# A nanobody against a bacterial lipoprotein

The target was a bacterial lipoprotein, and the site was a patch of its surface made up of β-strands and nearby loops.

Target sequence: MNRWLKPLAAVAMSAGLLTACATPNASVEIQGEVWFKERIALPPQAVLSVQIQDVSKMDAPAVVLAAFERDDVTTPAPFGFVIPRDQFEAGHTYSVGAKITLDGKLMFINTQSYPIDLGDSAPISVLVQRVGG

Starting nanobody: QVQLVESGGGLVQAGGSLRLSCAASGFTFDDTDMHWYRQAPGKEREWVAAILFLADRTHYADSVKGRFTISRDNAKNTVYLQMNSLKPEDTAVYYCNVRSVSGSGKGGSYWGQGTQVTVSS

The two are predicted to dock like this:
């Protein structure tokens, strides 16, 4: 259950019948990899969390649009999201956030902003840095 | 300062091949992901291919998969785009790109001047 983020149900494409319900450009694909500079192996129970965040309100916590979690992490750790375009609001700012926890304790987190350009499908390389270091 | 210089564009018949080069300077090349974008006349710039610094992992837009190959030579600080089975639809200015790691925002990255590729039918 917890090895892969359950992408949004909007990817339920078993046949072409869904074309009657959607227009072209119905989904945004966001992909990339998470990495860290340290040359270490993570314990198998370490958890990588990658989130698509609405960061439009500078003085409020980010709102999570989608999340992906896995254990048994090796780097580079790939991630991918397919999100219906109508879940993105005009004028809002979105970013990729990533963290690695061990037994619930934060070990790594991105300290740089990784904004999402909805018109740009290039993969995003997300650096996470060790907390305290 | 960051500099990216593309070369290798030209006129080629449909079905032909070209190899683009991008010479990079002014940053630590070995620690960066490199990208190719293209812009056809009257259209928005679109992403074409990426080579990520870890293990030279490559990614391609669907429109070029199986025809284009991105590669890099870290000793020469150069990224390449081998374009095979070219189609008139591949006609565009091709740009090399490196993203800023400072978190400066979308499209706040460095671009070359571009090299023109024209594919005649």
């Amino acid at each position: 259950m917890n090895r892969w983020l359950k992408p949004l149900a909007a990817v339920a494409m078993s046949a072409g019948l869904l074309t009657a319900c959607a227009t072209p450009n119905a989904s945004v694909e966001i992909q990339g990899e998470v990495w860290f500079k340290e040359r270490i192996a993570l314990p198998p129970q370490a958890v990588l969390s990658v989130q698509i965040q609405d960061v439009s309100k500078m003085d409020a916590p980010a709102v999570v649009l989608a999340a992906f979690e896995r254990d048994d992490v090796t780097t580079p750790a790939p991630f991918g999201f397919v999100i219906p375009r109508d879940q993105f609001e005009a004028g809002h700012t979105y970013s990729v956030g990533a963290k690695i926890t061990l037994d619930g304790k934060l070990m790594f987190i991105n300290t740089q902003s990784y904004p999402i350009d909805l018109g740009d499908s290039a993969p995003i390389s997300v650096l996470v840095q060790r907390v305290g270091g | 300062q960051v500099q990216l210089v593309e070369s290798g564009g030209g006129l080629v018949q449909a079905g032909g091949s070209l190899r683009l080069s991008c010479a990079a300077s002014g940053f630590t090349f070995d620690d960066t992901d490199m990208h190719w974008y293209r812009q056809a006349p009257g259209k928005e710039r679109e992403w074409v291919a990426a080579i990520l610094f870890l293990a030279d992992r490559t990614h391609y837009a669907d429109s070029v998969k199986g025809r284009f190959t991105i590669s890099r030579d870290n000793a020469k600080n150069t990224v390449y785009l081998q374009m095979n089975s070219l189609k008139p639809e591949d006609t565009a200015v091709y740009y090399c790109n490196v993203r800023s790691v400072s978190g400066s925002g979308k499209g706040g990255s460095y671009w070359g001047q571009g090299t023109q590729v024209t594919v005649s039918s």

The target's strands contributed Glu29, Gln31, Glu33, Trp35, Ile124 and Ser125 to the site, and its loops added Pro76, Gln112 and the stretch from Asp120 to Pro123. Numbering runs sequentially along each chain and follows no antibody scheme. All structures and binding outcomes here were computed, not measured. Each variant was made from, and compared with, the working design, meaning the best sequence up to that point.

## The CDR2 and CDR3 loops

The first variant, R99I/S102N, replaced an arginine in CDR3 with a branched hydrophobic residue, and a serine with an amide. The starting nanobody had no reliable placement on the target, so neither old residue had contacts that could be trusted. The variant was predicted to bind worse. It could not be placed reliably either, which left no structural explanation.

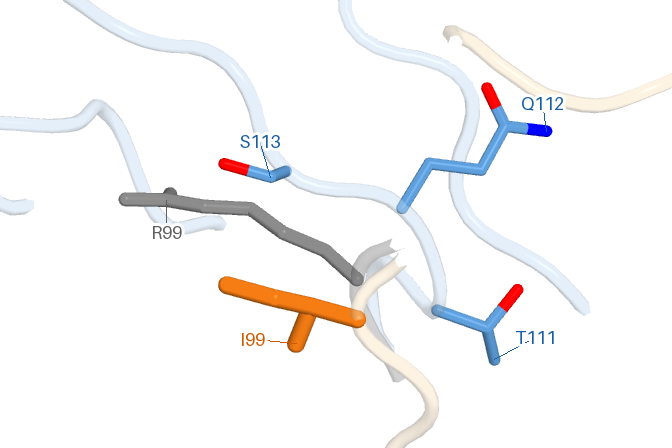
R99I with target Thr111, Gln112 and Ser113, the old binder laid onto the new pose, with the old side chain gray, the new one orange and target residues blue. Each close-up shows one of several predicted models, with close polar atoms joined by dashes; the description keeps to bonds found in a majority of the models.

R57G/G105R removed an arginine from CDR2 and introduced one in CDR3, again at positions with no known partners. Predicted binding was reduced. Net charge was conserved while charge distribution and backbone freedom changed, but with the docking still uncertain, neither could be blamed.

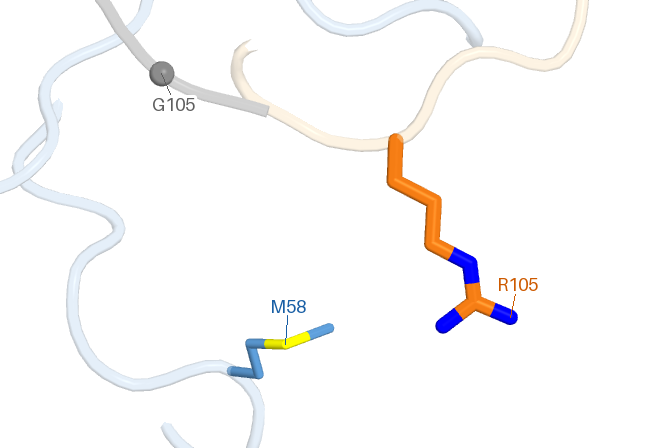
G105R with target Met58, the old binder superposed on the new pose.

L52R put a long, positively charged side chain in place of a CDR2 leucine whose contacts were undefined. Predicted affinity was lower. No dependable pose emerged to explain this, although adding a positive charge here was apparently not enough to engage an acidic site.

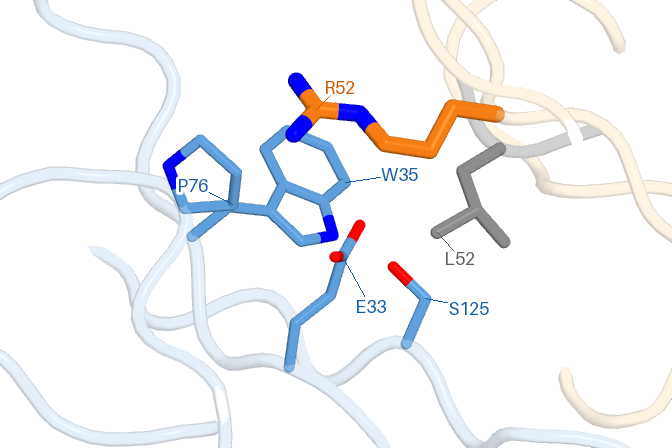
L52R with target Glu33, Trp35, Pro76 and Ser125, the old binder superposed on the new pose.

R57Y exchanged binder Arg57, still without an assigned partner, for an aromatic ring bearing a hydroxyl. The predicted effect was negative. The binding mode remained unresolved, and the starting sequence stayed the working design.

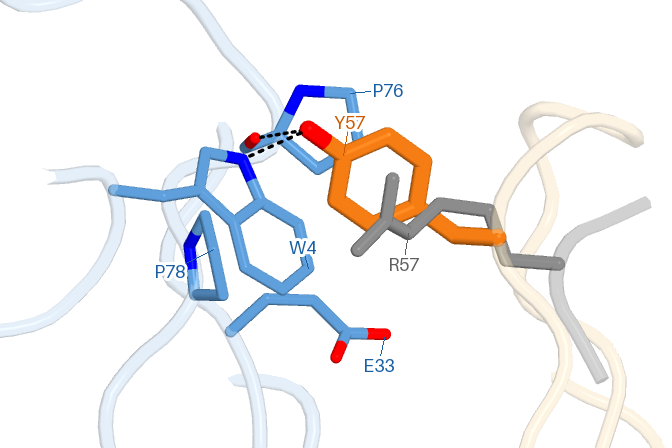
R57Y with target Trp4, Glu33, Pro76 and Pro78.

L52F kept binder position 52 hydrophobic but replaced the unplaced leucine with an aromatic residue. This variant was predicted to bind far better and became the working design. The nanobody now settled into a well-defined pose, with Phe52 lying against target Glu33, Pro123 and Ser125. A broad, flat ring probably covered this surface better than leucine could, and proline is a common packing partner for aromatic faces.

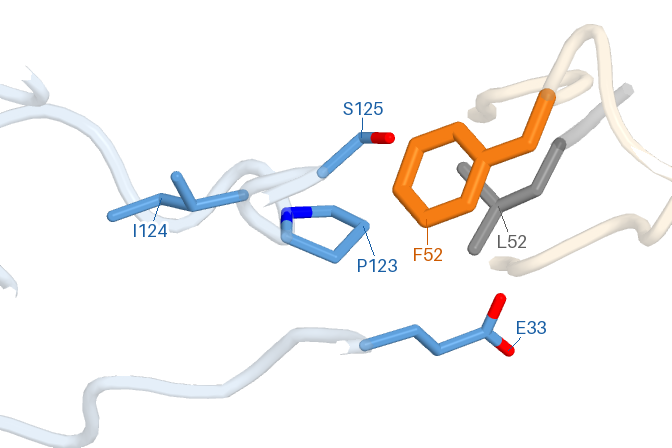
L52F with target Glu33, Pro123, Ile124 and Ser125.

## Around target Trp35 and Pro76

L54S/S102F changed binder Leu54, which rested on target Trp35, and Ser102, which grazed target Gln112. Predicted binding was reduced. The nanobody shifted, Ser54 held no lasting contact, and Phe102 lay against target Lys37 and Leu127. The new CDR3 packing may not have repaid the loss of hydrophobic cover on the tryptophan, though the two effects could not be separated.

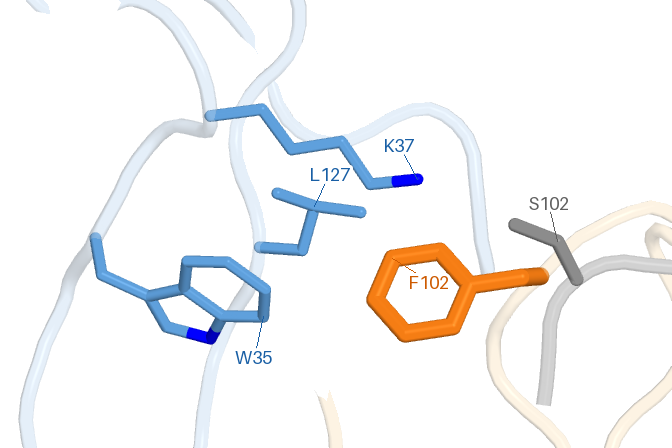
S102F with target Trp35, Lys37 and Leu127, the old binder superposed on the new pose.

R57G/S102D removed the side chain of binder Arg57, which lay against target Glu33 and Pro76 and formed a salt bridge with the glutamate. It also put an acid in place of the serine that brushed target Gln112. The pair was predicted to destabilize the complex. Neither new residue engaged the target consistently, although binder Ala55 gained contact with target Pro76. Losing the arginine's interactions was a plausible cost, as was bringing another negative charge to an acidic site.

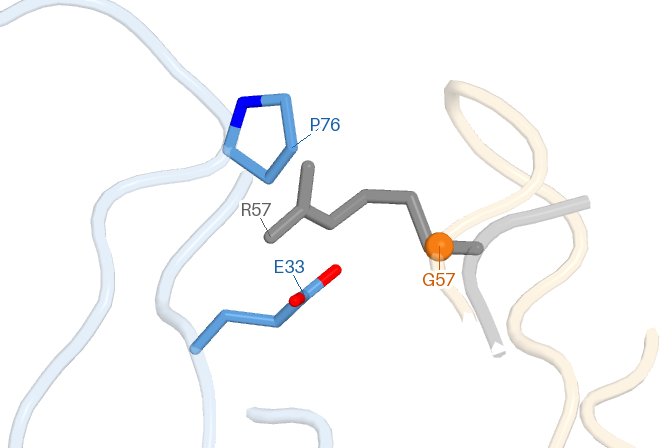
R57G with target Glu33 and Pro76.

L54V/S109H shortened the leucine on target Trp35 and replaced a CDR3 serine that had no regular partner. Predicted binding was essentially unchanged, and the variant was not kept. Val54 reached both Trp35 and Pro76 of the target, while His109 only skimmed target Asp120. A smaller hydrophobic residue therefore seemed to be tolerated at position 54.

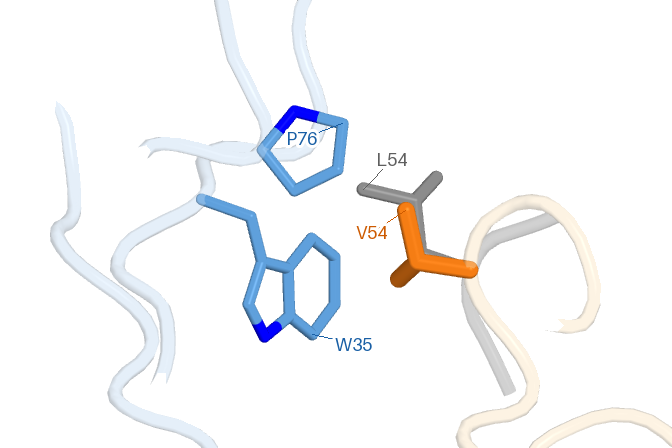
L54V with target Trp35 and Pro76.

F52Q/L54W swapped the ring on target Glu33, Pro123 and Ser125 for a polar amide, and the leucine on target Trp35 for a tryptophan. Predicted affinity was far lower, and the nanobody no longer docked convincingly. Loss of the Phe52 ring was a likely cause, given the earlier single mutation, but crowding by Trp54 could also have contributed.

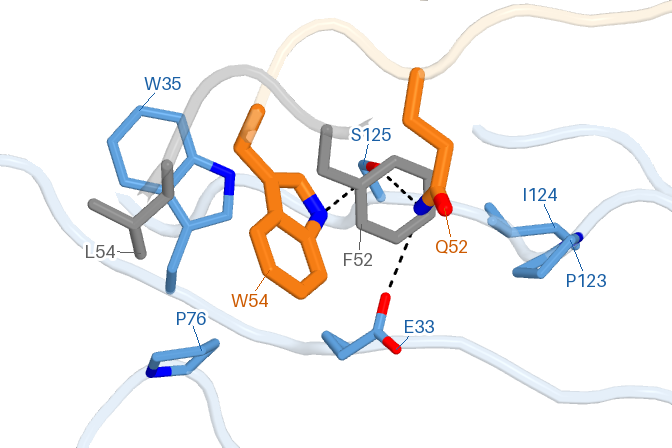
F52Q/L54W with target Glu33, Trp35, Pro76, Pro123, Ile124 and Ser125.

D33N/L54V neutralized binder Asp33 in CDR1, which was hydrogen-bonded to target Ser125, and again trimmed the leucine on target Trp35. Predicted binding was improved, and both mutations entered the working design. Val54 contacted target Trp35 and Pro76, Asn33 touched target Ser125 only lightly, and binder Asp62 came close to the like-charged target Glu29. These contacts did not clearly explain the gain. Since L54V had appeared in a variant with no net effect, removing a negative charge near an acidic surface was an attractive explanation, but neither mutation was tested alone.

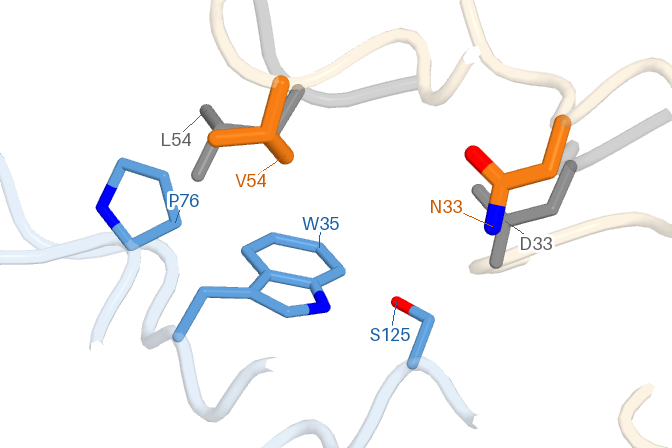
D33N/L54V with target Trp35, Pro76 and Ser125.

## Target Glu33 and its neighbors

R57F/S102N replaced the arginine that paired with target Glu33 and leaned on Pro76, along with a serine that by now made no persistent contact. The variant was predicted to bind worse. Phe57 still touched the glutamate but could not form a salt bridge, and binder His59 lost its packing there. Asn102 made a hydrogen bond to target Lys37 and a backbone hydrogen bond with target Gln112. The losses around the glutamate may have outweighed these CDR3 gains.

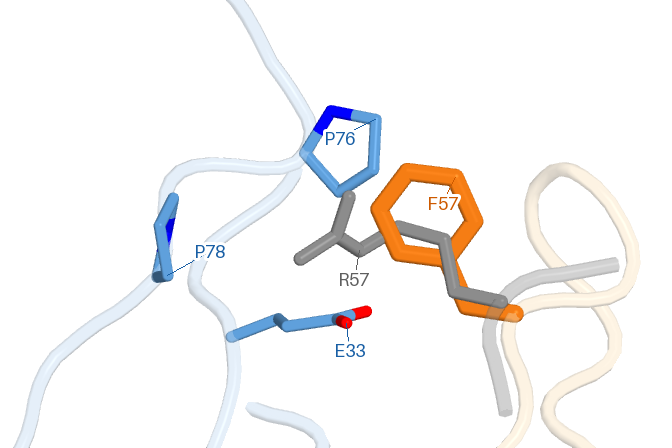
R57F with target Glu33, Pro76 and Pro78.

R57T put a short, neutral, hydroxyl-bearing residue in place of that same salt-bridging arginine. Predicted affinity was far higher, and the mutation was carried forward. Thr57 sat against target Glu33 and hydrogen-bonded to it. An exposed salt bridge often yields little once the charges are desolvated and a long side chain is immobilized, so threonine may have satisfied the carboxylate at lower cost.

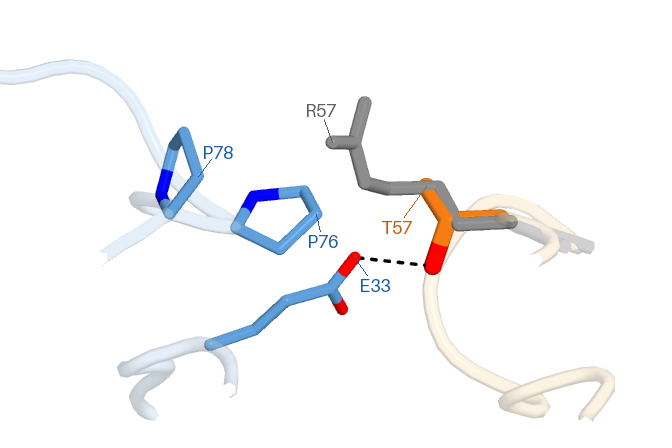
R57T with target Glu33, Pro76 and Pro78.

F52K introduced a flexible, positively charged side chain where the phenyl ring now covered target Glu33, Pro123, Ile124 and Ser125. The predicted effect was strongly negative, and no trustworthy pose remained. As with arginine earlier, possible attraction to the glutamate seemed a poor substitute for nonpolar packing.

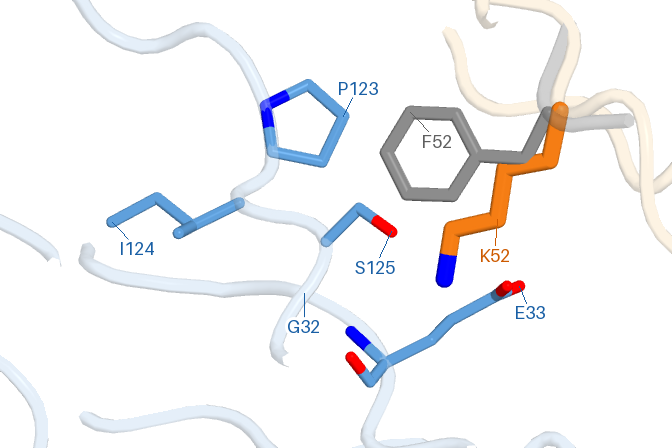
F52K with target Gly32, Glu33, Pro123, Ile124 and Ser125, the variant superposed on the earlier design's pose.

T57V replaced the hydroxyl of the threonine that hydrogen-bonded to target Glu33 with a methyl group. Predicted binding was greatly reduced. Val57 made only glancing contact with target Glu33 and Pro76. Because valine and threonine are nearly the same shape, the comparison suggested that the hydrogen bond mattered and that small size alone was insufficient.

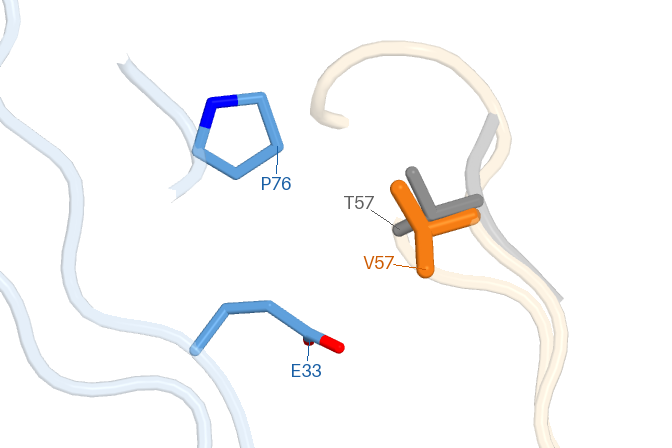
T57V with target Glu33 and Pro76.

F52I substituted a branched aliphatic residue for the ring spanning target Glu33 and Pro123 through Ser125. It was predicted to destabilize the complex severely. Ile52 retained only the glutamate contact, and the nanobody moved. Binder Val101 met target Trp35, but Ala55 left target Pro76 and Thr57 lost both its hydrogen bond and its packing with target Glu33. Hydrophobicity alone thus appeared inadequate, and the ring probably also held the rest of CDR2 in register.

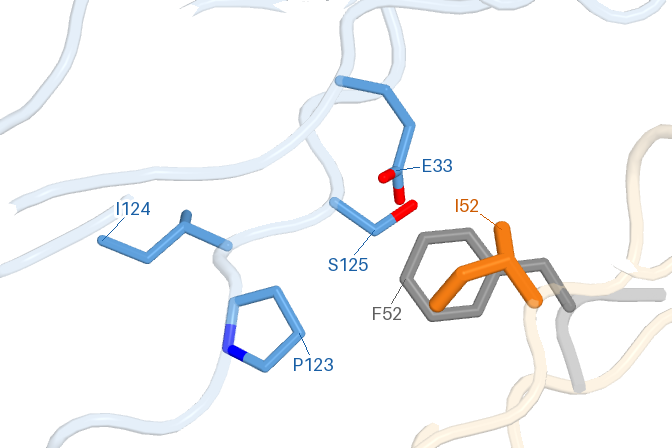
F52I with target Glu33, Pro123, Ile124 and Ser125.

A55W greatly enlarged the binder alanine that sat against target Pro76. Predicted affinity was lower. Trp55 touched the same proline and found no additional partner, so its bulk may have been awkward to accommodate for no return.

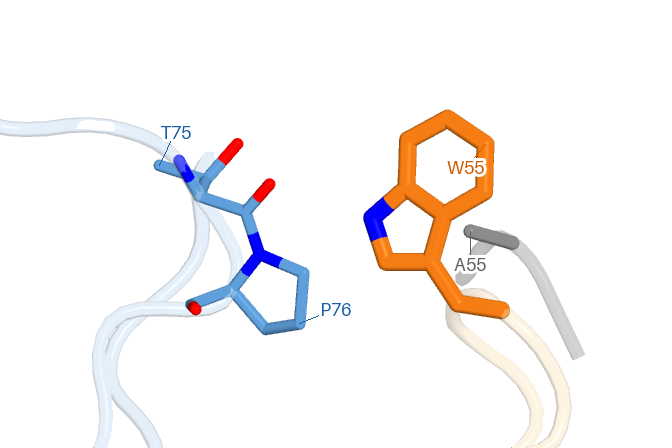
A55W with target Thr75 and Pro76.

## The interface as a whole

The best design overall carried D33N/L52F/L54V/R57T. It was predicted to bind far better than the starting nanobody, through a confidently modelled interface.

Final nanobody: QVQLVESGGGLVQAGGSLRLSCAASGFTFDDTNMHWYRQAPGKEREWVAAIFFVADTTHYADSVKGRFTISRDNAKNTVYLQMNSLKPEDTAVYYCNVRSVSGSGKGGSYWGQGTQVTVSS

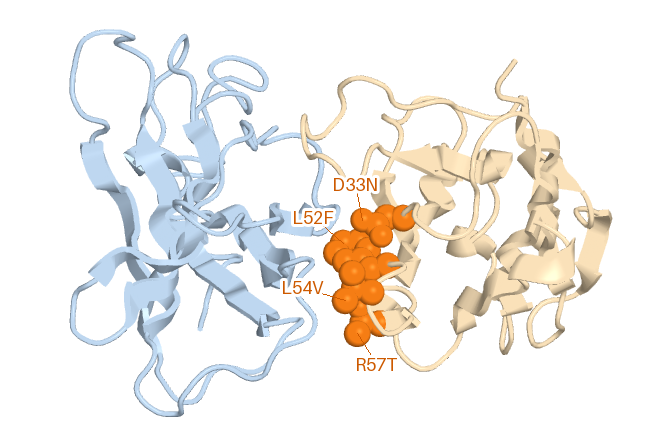
The whole final complex, with the target pale blue, the binder pale orange and the side chains that differ from the start as orange spheres.

CDR2 supplied much of the modelled interface. Binder Phe52 covered target Glu33 and Pro123 through Ser125, with Ala50 also on Pro123. Binder Thr57 and His59 both hydrogen-bonded to target Glu33, while Phe53, Val54 and Ala55 spread across target Trp35 and Pro76. In CDR1, Asn33 now hydrogen-bonded to target Ser125.

The framework also took part, with Trp47 lying along target Ser121 to Pro123 and Tyr37 hydrogen-bonding to target Asp120, which also formed a salt bridge with CDR3 Arg99. Binder Asp62 remained near target Glu29, a possible repulsion that no variant tested.

Against this target, the predictions favored above all a phenyl ring at binder position 52 and a compact hydrogen-bond donor, threonine, at 57. They also favored a small residue at 55 and, as a pair, a neutral amide at 33 with a modest hydrophobic side chain at 54. They disfavored charged or aliphatic residues at 52, valine or aromatic residues at 57, and tryptophan at 55. No variant with a CDR3 mutation improved predicted binding, although those mutations were never tested singly.